Scientist: What is the target, and where does the binder sit?

Colleague: It is an SH2 domain-containing protein from the nematode Meloidogyne. An 82-residue minibinder starts out across a surface of helices, strands and loops, and along the target's C-terminal tail. Every structure and binding outcome here is computed rather than measured.

Scientist: The target sequence is: MERAEAELLLGAMPLGSHLLRRRPDRSLALSLKANEGVLHIKLEYRCDRWVLGEGPRFNSVVEMLKAYRRVELPVRGAEQIRLTILFRPGICREEVCYCSKF

The starting binder is: NPFVVSLYAKKTGGEYSLYFKVASPLNNERDIDRYIALNEFVVKEAAKVDFSKISDKEFRKFGKEIMKELKKLLKKMKKKSQ

Modelled complex:
Amino acid sequence: MERAEAELLLGAMPLGSHLLRRRPDRSLALSLKANEGVLHIKLEYRCDRWVLGEGPRFNSVVEMLKAYRRVELPVRGAEQIRLTILFRPGICREEVCYCSKF
Amino acid sequence: NPFVVSLYAKKTGGEYSLYFKVASPLNNERDIDRYIALNEFVVKEAAKVDFSKISDKEFRKFGKEIMKELKKLLKKMKKKSQ
């Protein structure tokens, strides 16, 4: 997904809405809906660890995404923002699940 | 190592919140690229739907159709990786 498409899509979504995407040079970025618009934060693999911007190191991308659902992102412009699910989380009353192994 | 894909929702106050998850650590380029492609598809398709107005039956149908398309996408990506 291109930067402009990510900005259009996430701009209409709740704070903390995000996607992972490839830049043209094949590097990774996390695009995030923040208070003043959509931010694009570099995701790097350094010394066998994953780092988002200037944050701590993680053993995997999944562990990183899980951590930032619970802890605010260490990114200017995203203060007090945590990663959310695809759409607004609410108080859960009922869940429906679809799973497939590949 | 299986690449397990899950799509599920929580319903609160008559509105669904949609989740897309994978059971991979996303530690290799192949799994990361697969996640990106699948997640983009889910986000784009979900953006076409007003989850505040959708019935439970309509949401289950949406979920089934999305999983069908995700399986097709993964098959295509496996062919490229071979």

Round one changes binder Leu74 to Met. This second-helix leucine rests on target Phe102. Is that predicted to strengthen or weaken binding?

Colleague: Neither; predicted binding stays about the same. Methionine also rests on Phe102, so either hydrophobic side chain seems to serve. Leucine stays.

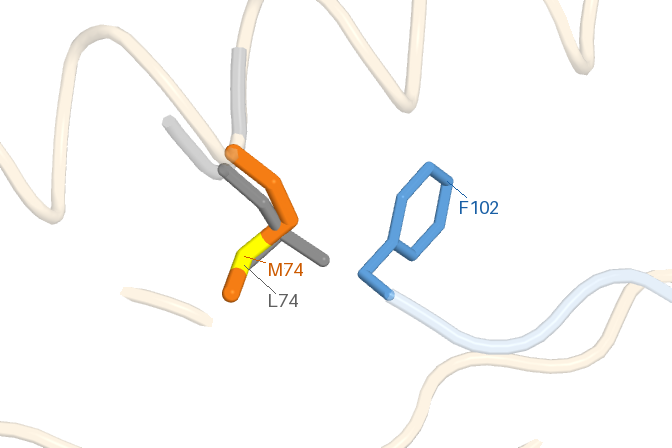
Leu74 to Met beside target Phe102, with the old side chain gray, the new one orange and target residues blue. Here and below, any dashes link polar atoms that lie close in one sampled model; the discussion ignores those that don't recur across predictions.

Scientist: Binder Glu40, in the first helix, lies against target Met1 and hydrogen-bonds to its backbone. Verdict on Glu40 to Thr?

Colleague: Beneficial, by prediction, and Thr40 enters the working design. It only grazes target Met1 and Leu20. The binder shifts, and its Phe3 and Val5 lose backbone hydrogen bonds to the target's tail. A smaller, uncharged residue may suit these hydrophobic neighbours, but the contacts don't explain the gain.

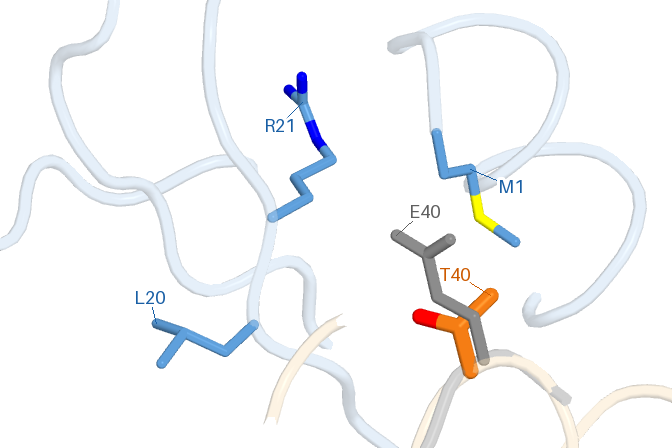
Glu40 to Thr, with target Met1, Leu20 and Arg21.

Scientist: In the binder's second strand, Tyr19 leans on target Ile85. Does Tyr19 to His make a weaker or stronger partner?

Colleague: Apparently neither, in the prediction. The smaller ring hardly reaches Ile85, suggesting that this packing contributes little. Tyrosine remains.

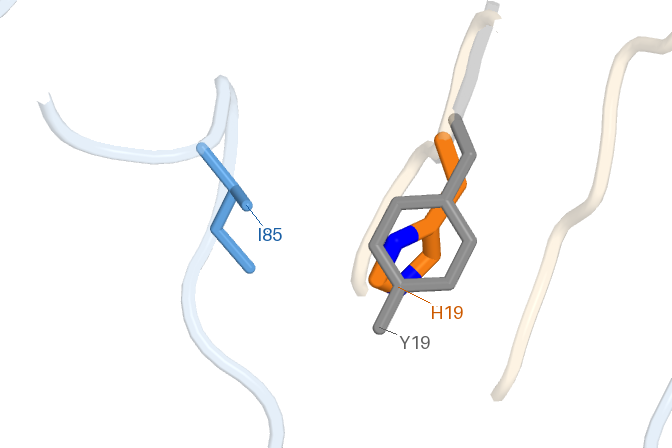
Tyr19 to His near target Ile85.

Scientist: What happens to affinity with Glu15 to Asn and Phe59 to Ala together? Binder Glu15, in the second strand, brushes target Gly90, while Phe59, in the second helix, has no regular partner on the target.

Colleague: Predicted affinity holds steady, and neither change is kept. The pose moves, and neither new residue makes a lasting contact. Both positions look peripheral.

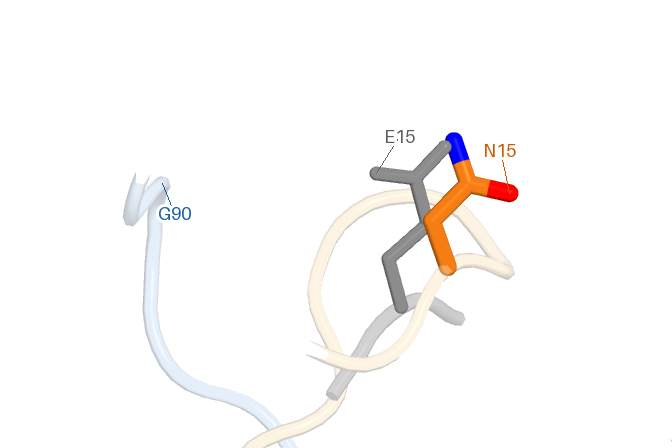
Glu15 to Asn, with target Gly90.

Scientist: Binder Thr12, in the first strand, now just skims target Ile91. Would you estimate that Thr12 to Ala improves, impairs or maintains binding?

Colleague: It likely maintains it, going by the model. Alanine loses that touch and the binder repositions, but there was probably little to lose. Threonine stays.

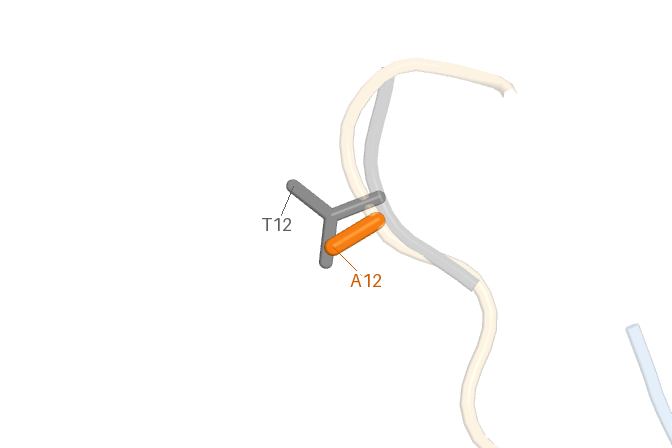
Thr12 to Ala, with the old binder laid onto the new pose and no target residue close enough to draw.

Scientist: Binder Tyr35, in the first helix, covers target Leu20. Does Tyr35 to Ala render the binder less effective?

Colleague: Yes, it is predicted to be less effective, so tyrosine is retained. Alanine has no stable contact, and binder Asn27 loses its hydrogen bonds to target Trp50 and the Asn59 backbone. A methyl group presumably cannot shield the leucine from water as a broad ring does.

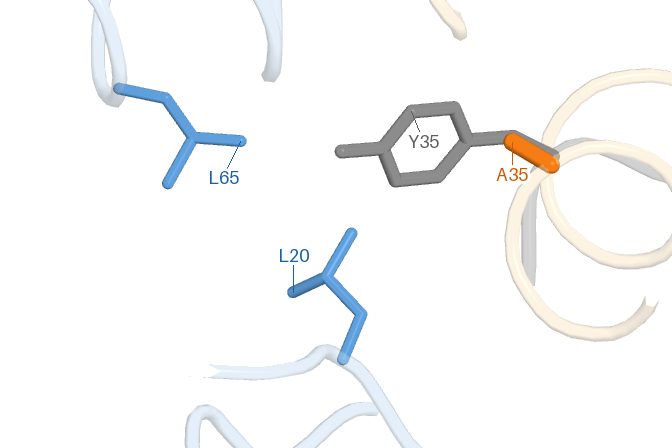
Tyr35 to Ala, with target Leu20 and Leu65.

Scientist: In the loop before that helix, binder Leu26 nestles against target Val61 and Val62. Should Leu26 to Ile strengthen or weaken binding?

Colleague: It is predicted to weaken it, and leucine stays. Isoleucine keeps only Val62. Binder Pro25 loses its backbone hydrogen bonds to both valines, and Asn27 its bond to target Trp50. Isoleucine is the same size but branches closer to the backbone, which may stop the loop from seating properly.

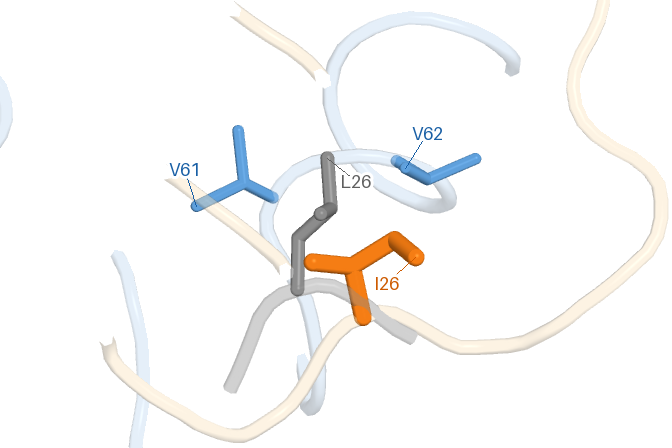
Leu26 to Ile beside target Val61 and Val62.

Scientist: Back to binder Glu15 and its light touch on target Gly90. What is the verdict on Glu15 to Gln?

Colleague: Neutral, as modelled, so it is set aside. Glutamine settles against target Pro89, but neither that contact nor removing the charge seems to matter much.

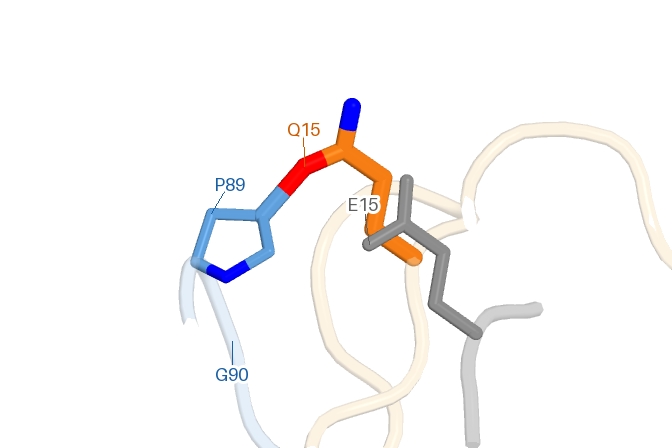
Glu15 to Gln, with target Pro89 and Gly90.

Scientist: Binder Phe59 has no settled contact with the target. Is the Phe59 to Tyr variant a weaker or stronger partner?

Colleague: Neither, the prediction suggests. Tyrosine grazes target Phe87, probably too lightly to count. The working design is unchanged.

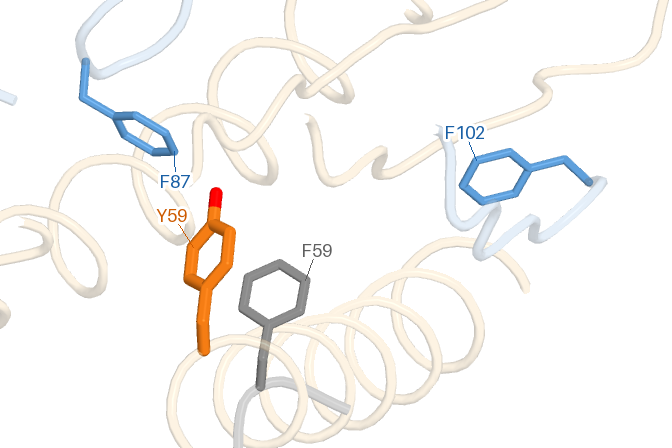
Phe59 to Tyr, with target Phe87 and Phe102.

Scientist: Binder Phe51, in the loop between the helices, presses on target Phe87. What does Phe51 to Leu do to affinity?

Colleague: Computed affinity holds level. Leucine lets go of Phe87, the pose shifts, and binder Tyr8 meets target Cys97. The aromatic pairing may be dispensable, or the new contact may offset it. Phenylalanine remains.

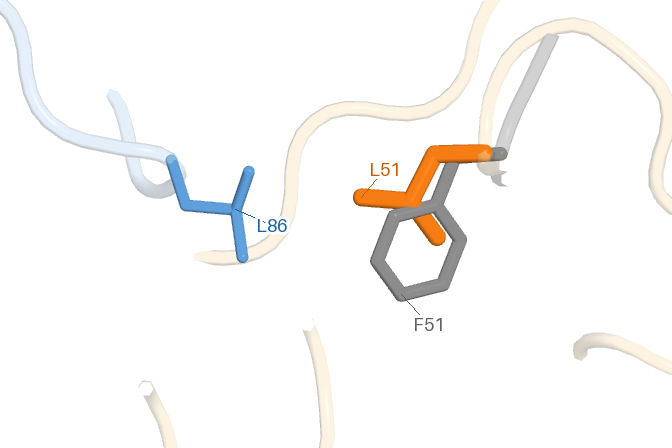
Phe51 to Leu, with target Leu86 and the old binder laid onto the new pose.

Scientist: Next come Lys11 to Arg and Asn27 to Asp. Binder Lys11, in the first strand, holds no steady contact. Asn27, in the loop, hydrogen-bonds to target Trp50 and the Asn59 backbone and lies against Ser60. Is binding improved, impaired or maintained?

Colleague: Likely maintained, the model says, and neither is adopted. Asp27 gives up those contacts, while Arg11 forms backbone hydrogen bonds with target Arg93 and Glu94. Gains might balance losses, but the pair can't be separated.

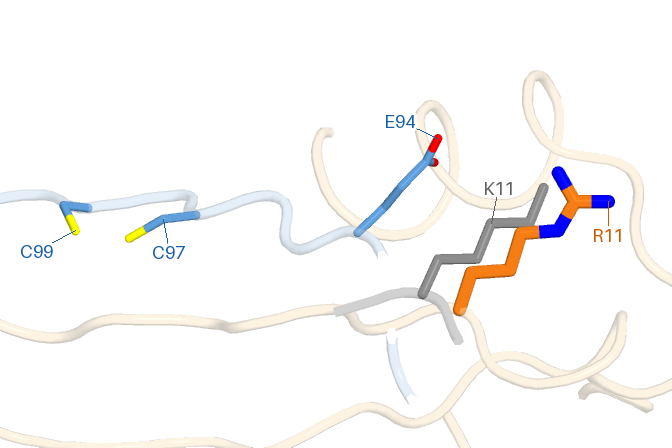
Lys11 to Arg, with target Glu94, Cys97 and Cys99.

Scientist: Binder Arg60, in the second helix, currently has no consistent target contact. Does Arg60 to Phe make the binder less effective?

Colleague: No, it is predicted to be equally effective, and arginine stays. Phenylalanine lies against target Glu94 and Val96, with a backbone hydrogen bond to Tyr98, and the binder's first strand regains bonds to the tail. Extra contact with that tail seems to earn little.

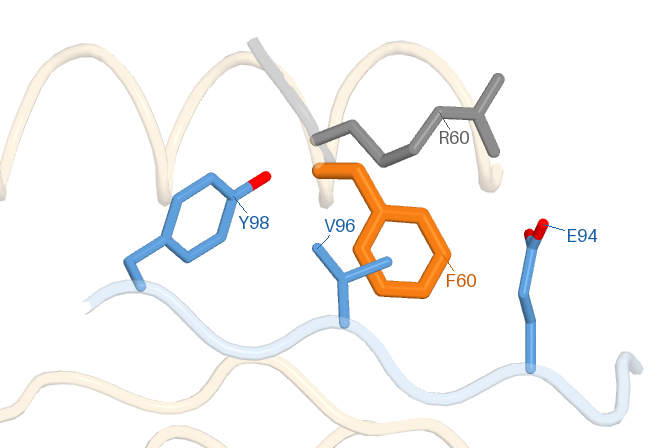
Arg60 to Phe, with target Glu94, Val96 and Tyr98 and the old binder laid onto the new pose.

Scientist: Now Leu18 to Ile with Asp33 to Glu. Binder Leu18, in the second strand, sits on target Leu86, and Asp33, in the first helix, forms salt bridges with target Arg22 and Arg26. Is binding strengthened or weakened?

Colleague: The pair is predicted to weaken it and is dropped. Ile18 only brushes target Ile85. Glu33 keeps the salt bridges, but binder Ile36 comes away from target Arg21. Either the altered branching or the longer acid could be spoiling the fit.

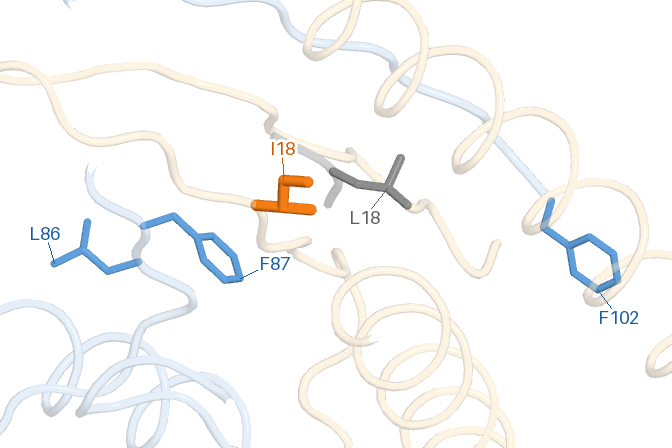
Leu18 to Ile, with target Leu86, Phe87 and Phe102.

Scientist: Binder Val5, in the first strand, no longer has a lasting hold on the target. Your verdict on Val5 to Ile?

Colleague: Beneficial in the prediction, so Ile5 joins Thr40 in the working design. The pose shifts, yet isoleucine makes no steady contact either. The contacts leave this gain unexplained.

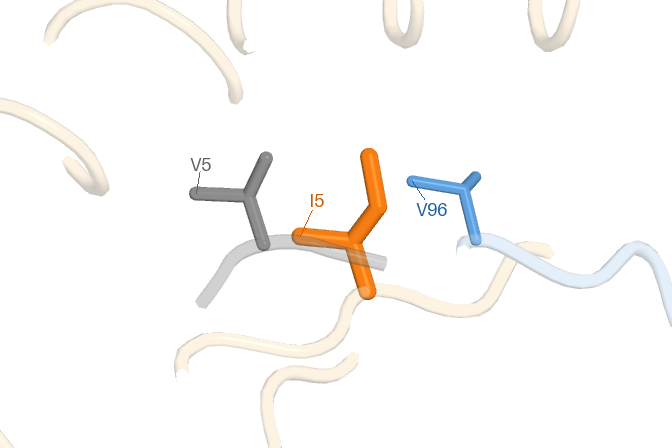
Val5 to Ile, with target Val96.

Scientist: Take Glu15 to Gln together with Tyr19 to Gln. Binder Glu15 is now without a regular contact, and Tyr19 rests on target Arg69. A weaker or stronger partner?

Colleague: Stronger, it appears from the model, and both are carried forward. Gln15 remains unengaged, and Gln19 skims target Arg69 and Ile85. As the binder resettles, its Ser17 meets target Arg88 and its Ala46 meets Phe87, which may be the benefit. Gln15 alone was neutral, but in an earlier design, so neither change can take sole credit.

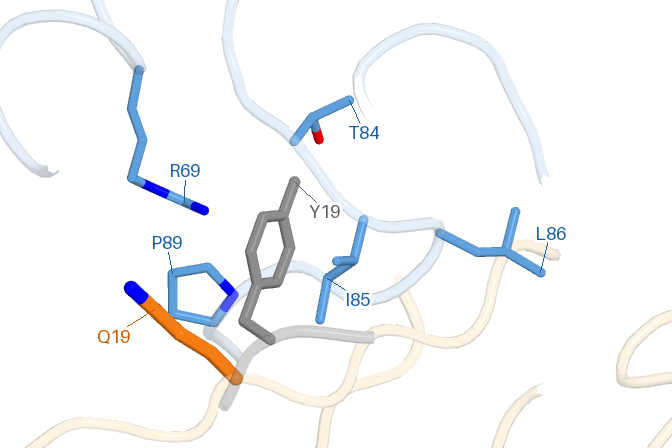
Tyr19 to Gln, with target residues including Arg69, Ile85 and Leu86.

Scientist: What happens to affinity with Lys11 to Val and Ser17 to Leu? Binder Lys11 has no firm contact, and Ser17, in the second strand, sits against target Arg88.

Colleague: Predicted affinity falls sharply, and both are discarded. Neither new residue engages the target, the pose moves, and binder Asn27 loses its bond to the target's Asn59 backbone. Leucine may be too bulky and greasy beside that arginine, though Val11 could also be responsible.

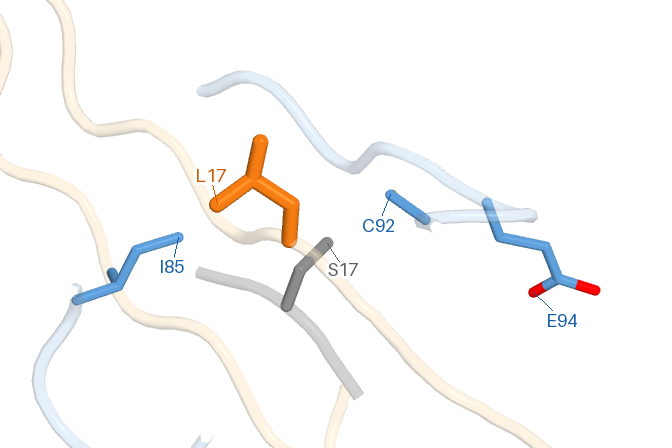
Ser17 to Leu, with target Ile85, Cys92 and Glu94 and the old binder laid onto the new pose.

Scientist: Binder Ser24, in the loop just before Pro25, only grazes target Val62. Does Ser24 to Gly improve, impair or maintain binding?

Colleague: It is predicted to impair it greatly, so serine stays. Glycine makes no lasting contact, the binder shifts, and its Asn27 loses the bond to target Trp50, although its N-terminus regains contact with the tail. Glycine's flexibility may loosen a loop that needs a defined shape.

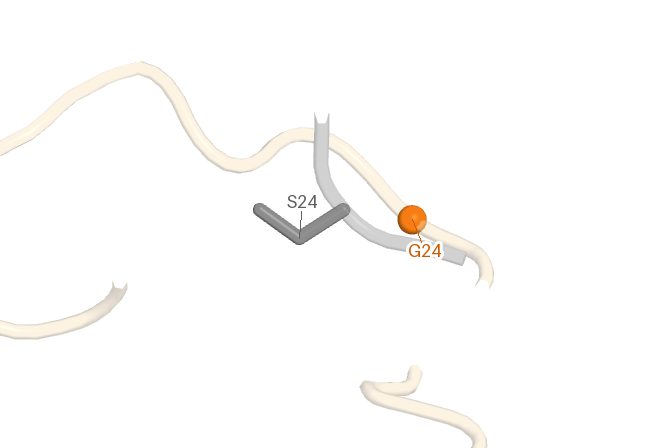
Ser24 to Gly, with the old binder laid onto the new pose and no target residue near enough to show.

Scientist: Binder Asn27 bonds to target Trp50 and the Asn59 backbone, and touches Ser60. Does Asn27 to Ser render the binder less effective?

Colleague: Yes, less effective by prediction, and asparagine is kept. Serine loses those contacts, binder Pro25 loses its backbone bonds to target Val61 and Val62, and binder Ser17 leaves target Arg88. Asp27 also lost asparagine's contacts, with no net cost when paired with Arg11, so the wider loosening may be what matters here.

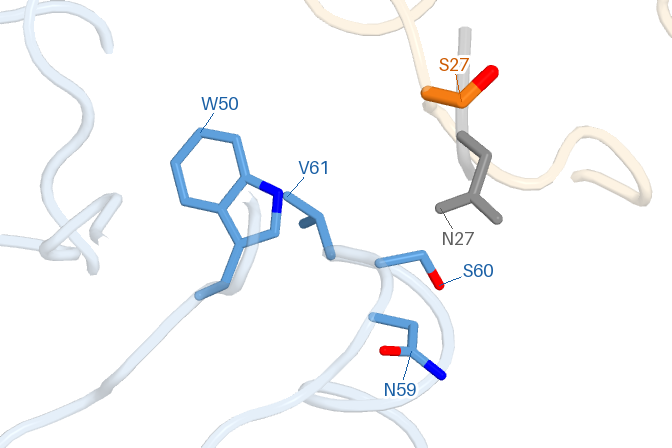
Asn27 to Ser, with target Trp50, Asn59, Ser60 and Val61.

Scientist: Consider Gly13 to Gln with Lys44 to Arg. Binder Gly13, in a loop, has no steady contact. Lys44, in the first helix, lies along target Met1 and forms a salt bridge with Glu5. Would the pair strengthen or weaken binding?

Colleague: It is predicted to weaken it, and neither is kept. Gln13 stays unengaged, while Arg44 keeps the salt bridge but leaves Met1. The pose shifts, costing binder Asn27 its hydrogen bonds and Ser17 its contact with target Arg88. Either the loss of glycine's freedom in the loop or arginine's bulkier tip could be the cause.

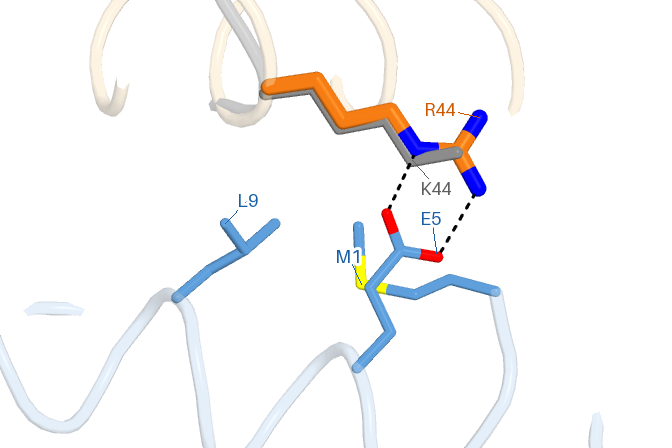
Lys44 to Arg, with target Met1, Glu5 and Leu9.

Scientist: Which design comes out best overall?

Colleague: The one carrying Val5 to Ile, Glu15 to Gln, Tyr19 to Gln and Glu40 to Thr. It is predicted to bind far better than the start, with a confidently modelled interface.

Its sequence is: NPFVISLYAKKTGGQYSLQFKVASPLNNERDIDRYIALNTFVVKEAAKVDFSKISDKEFRKFGKEIMKELKKLLKKMKKKSQ

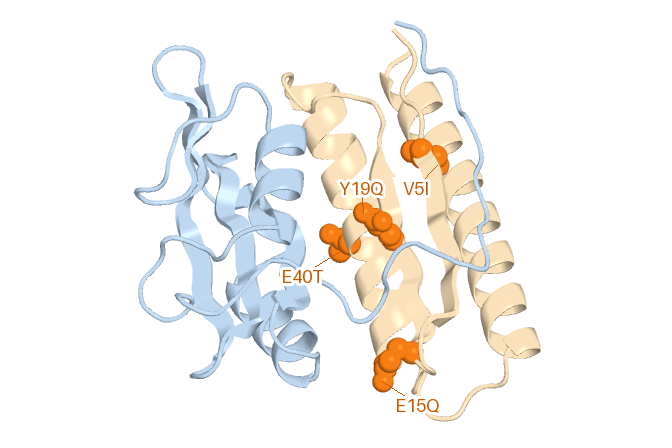
The whole final complex, with the target pale blue, the binder pale orange and side chains that differ from the start as orange spheres.

Scientist: So what does this target want from a binder?

Colleague: The predictions favor a well-seated loop, with binder Ser24 preceding Pro25, whose backbone bonds to target Val61 and Val62. Leu26 fits against those valines, and the amide of Asn27 suits target Trp50 and the Asn59 backbone.

Along the first helix, they favor a large ring at binder position 35 over target Leu20. The best design also keeps hydrophobic Ile32, Ile36 and Val43 against target Trp50, Leu20 and Leu9 respectively. Its acidic Glu29 and Asp33 face target Arg22, with Asp33 also reaching Arg26, and its Lys44 pairs with target Glu5. At the edge, binder Ser17 meets target Arg88, while Leu18, Ala46 and Phe51 gather around target Phe87. Most of these were never varied alone.

Thr40, Ile5 and the paired glutamines are favored despite making little direct contact, whereas added contacts with the target's tail bring no evident gain. The predictions argue against glycine at binder position 24, isoleucine at 26, serine at 27 and alanine at 35. They also disfavor Val11 with Leu17, Ile18 with Glu33, and Gln13 with Arg44.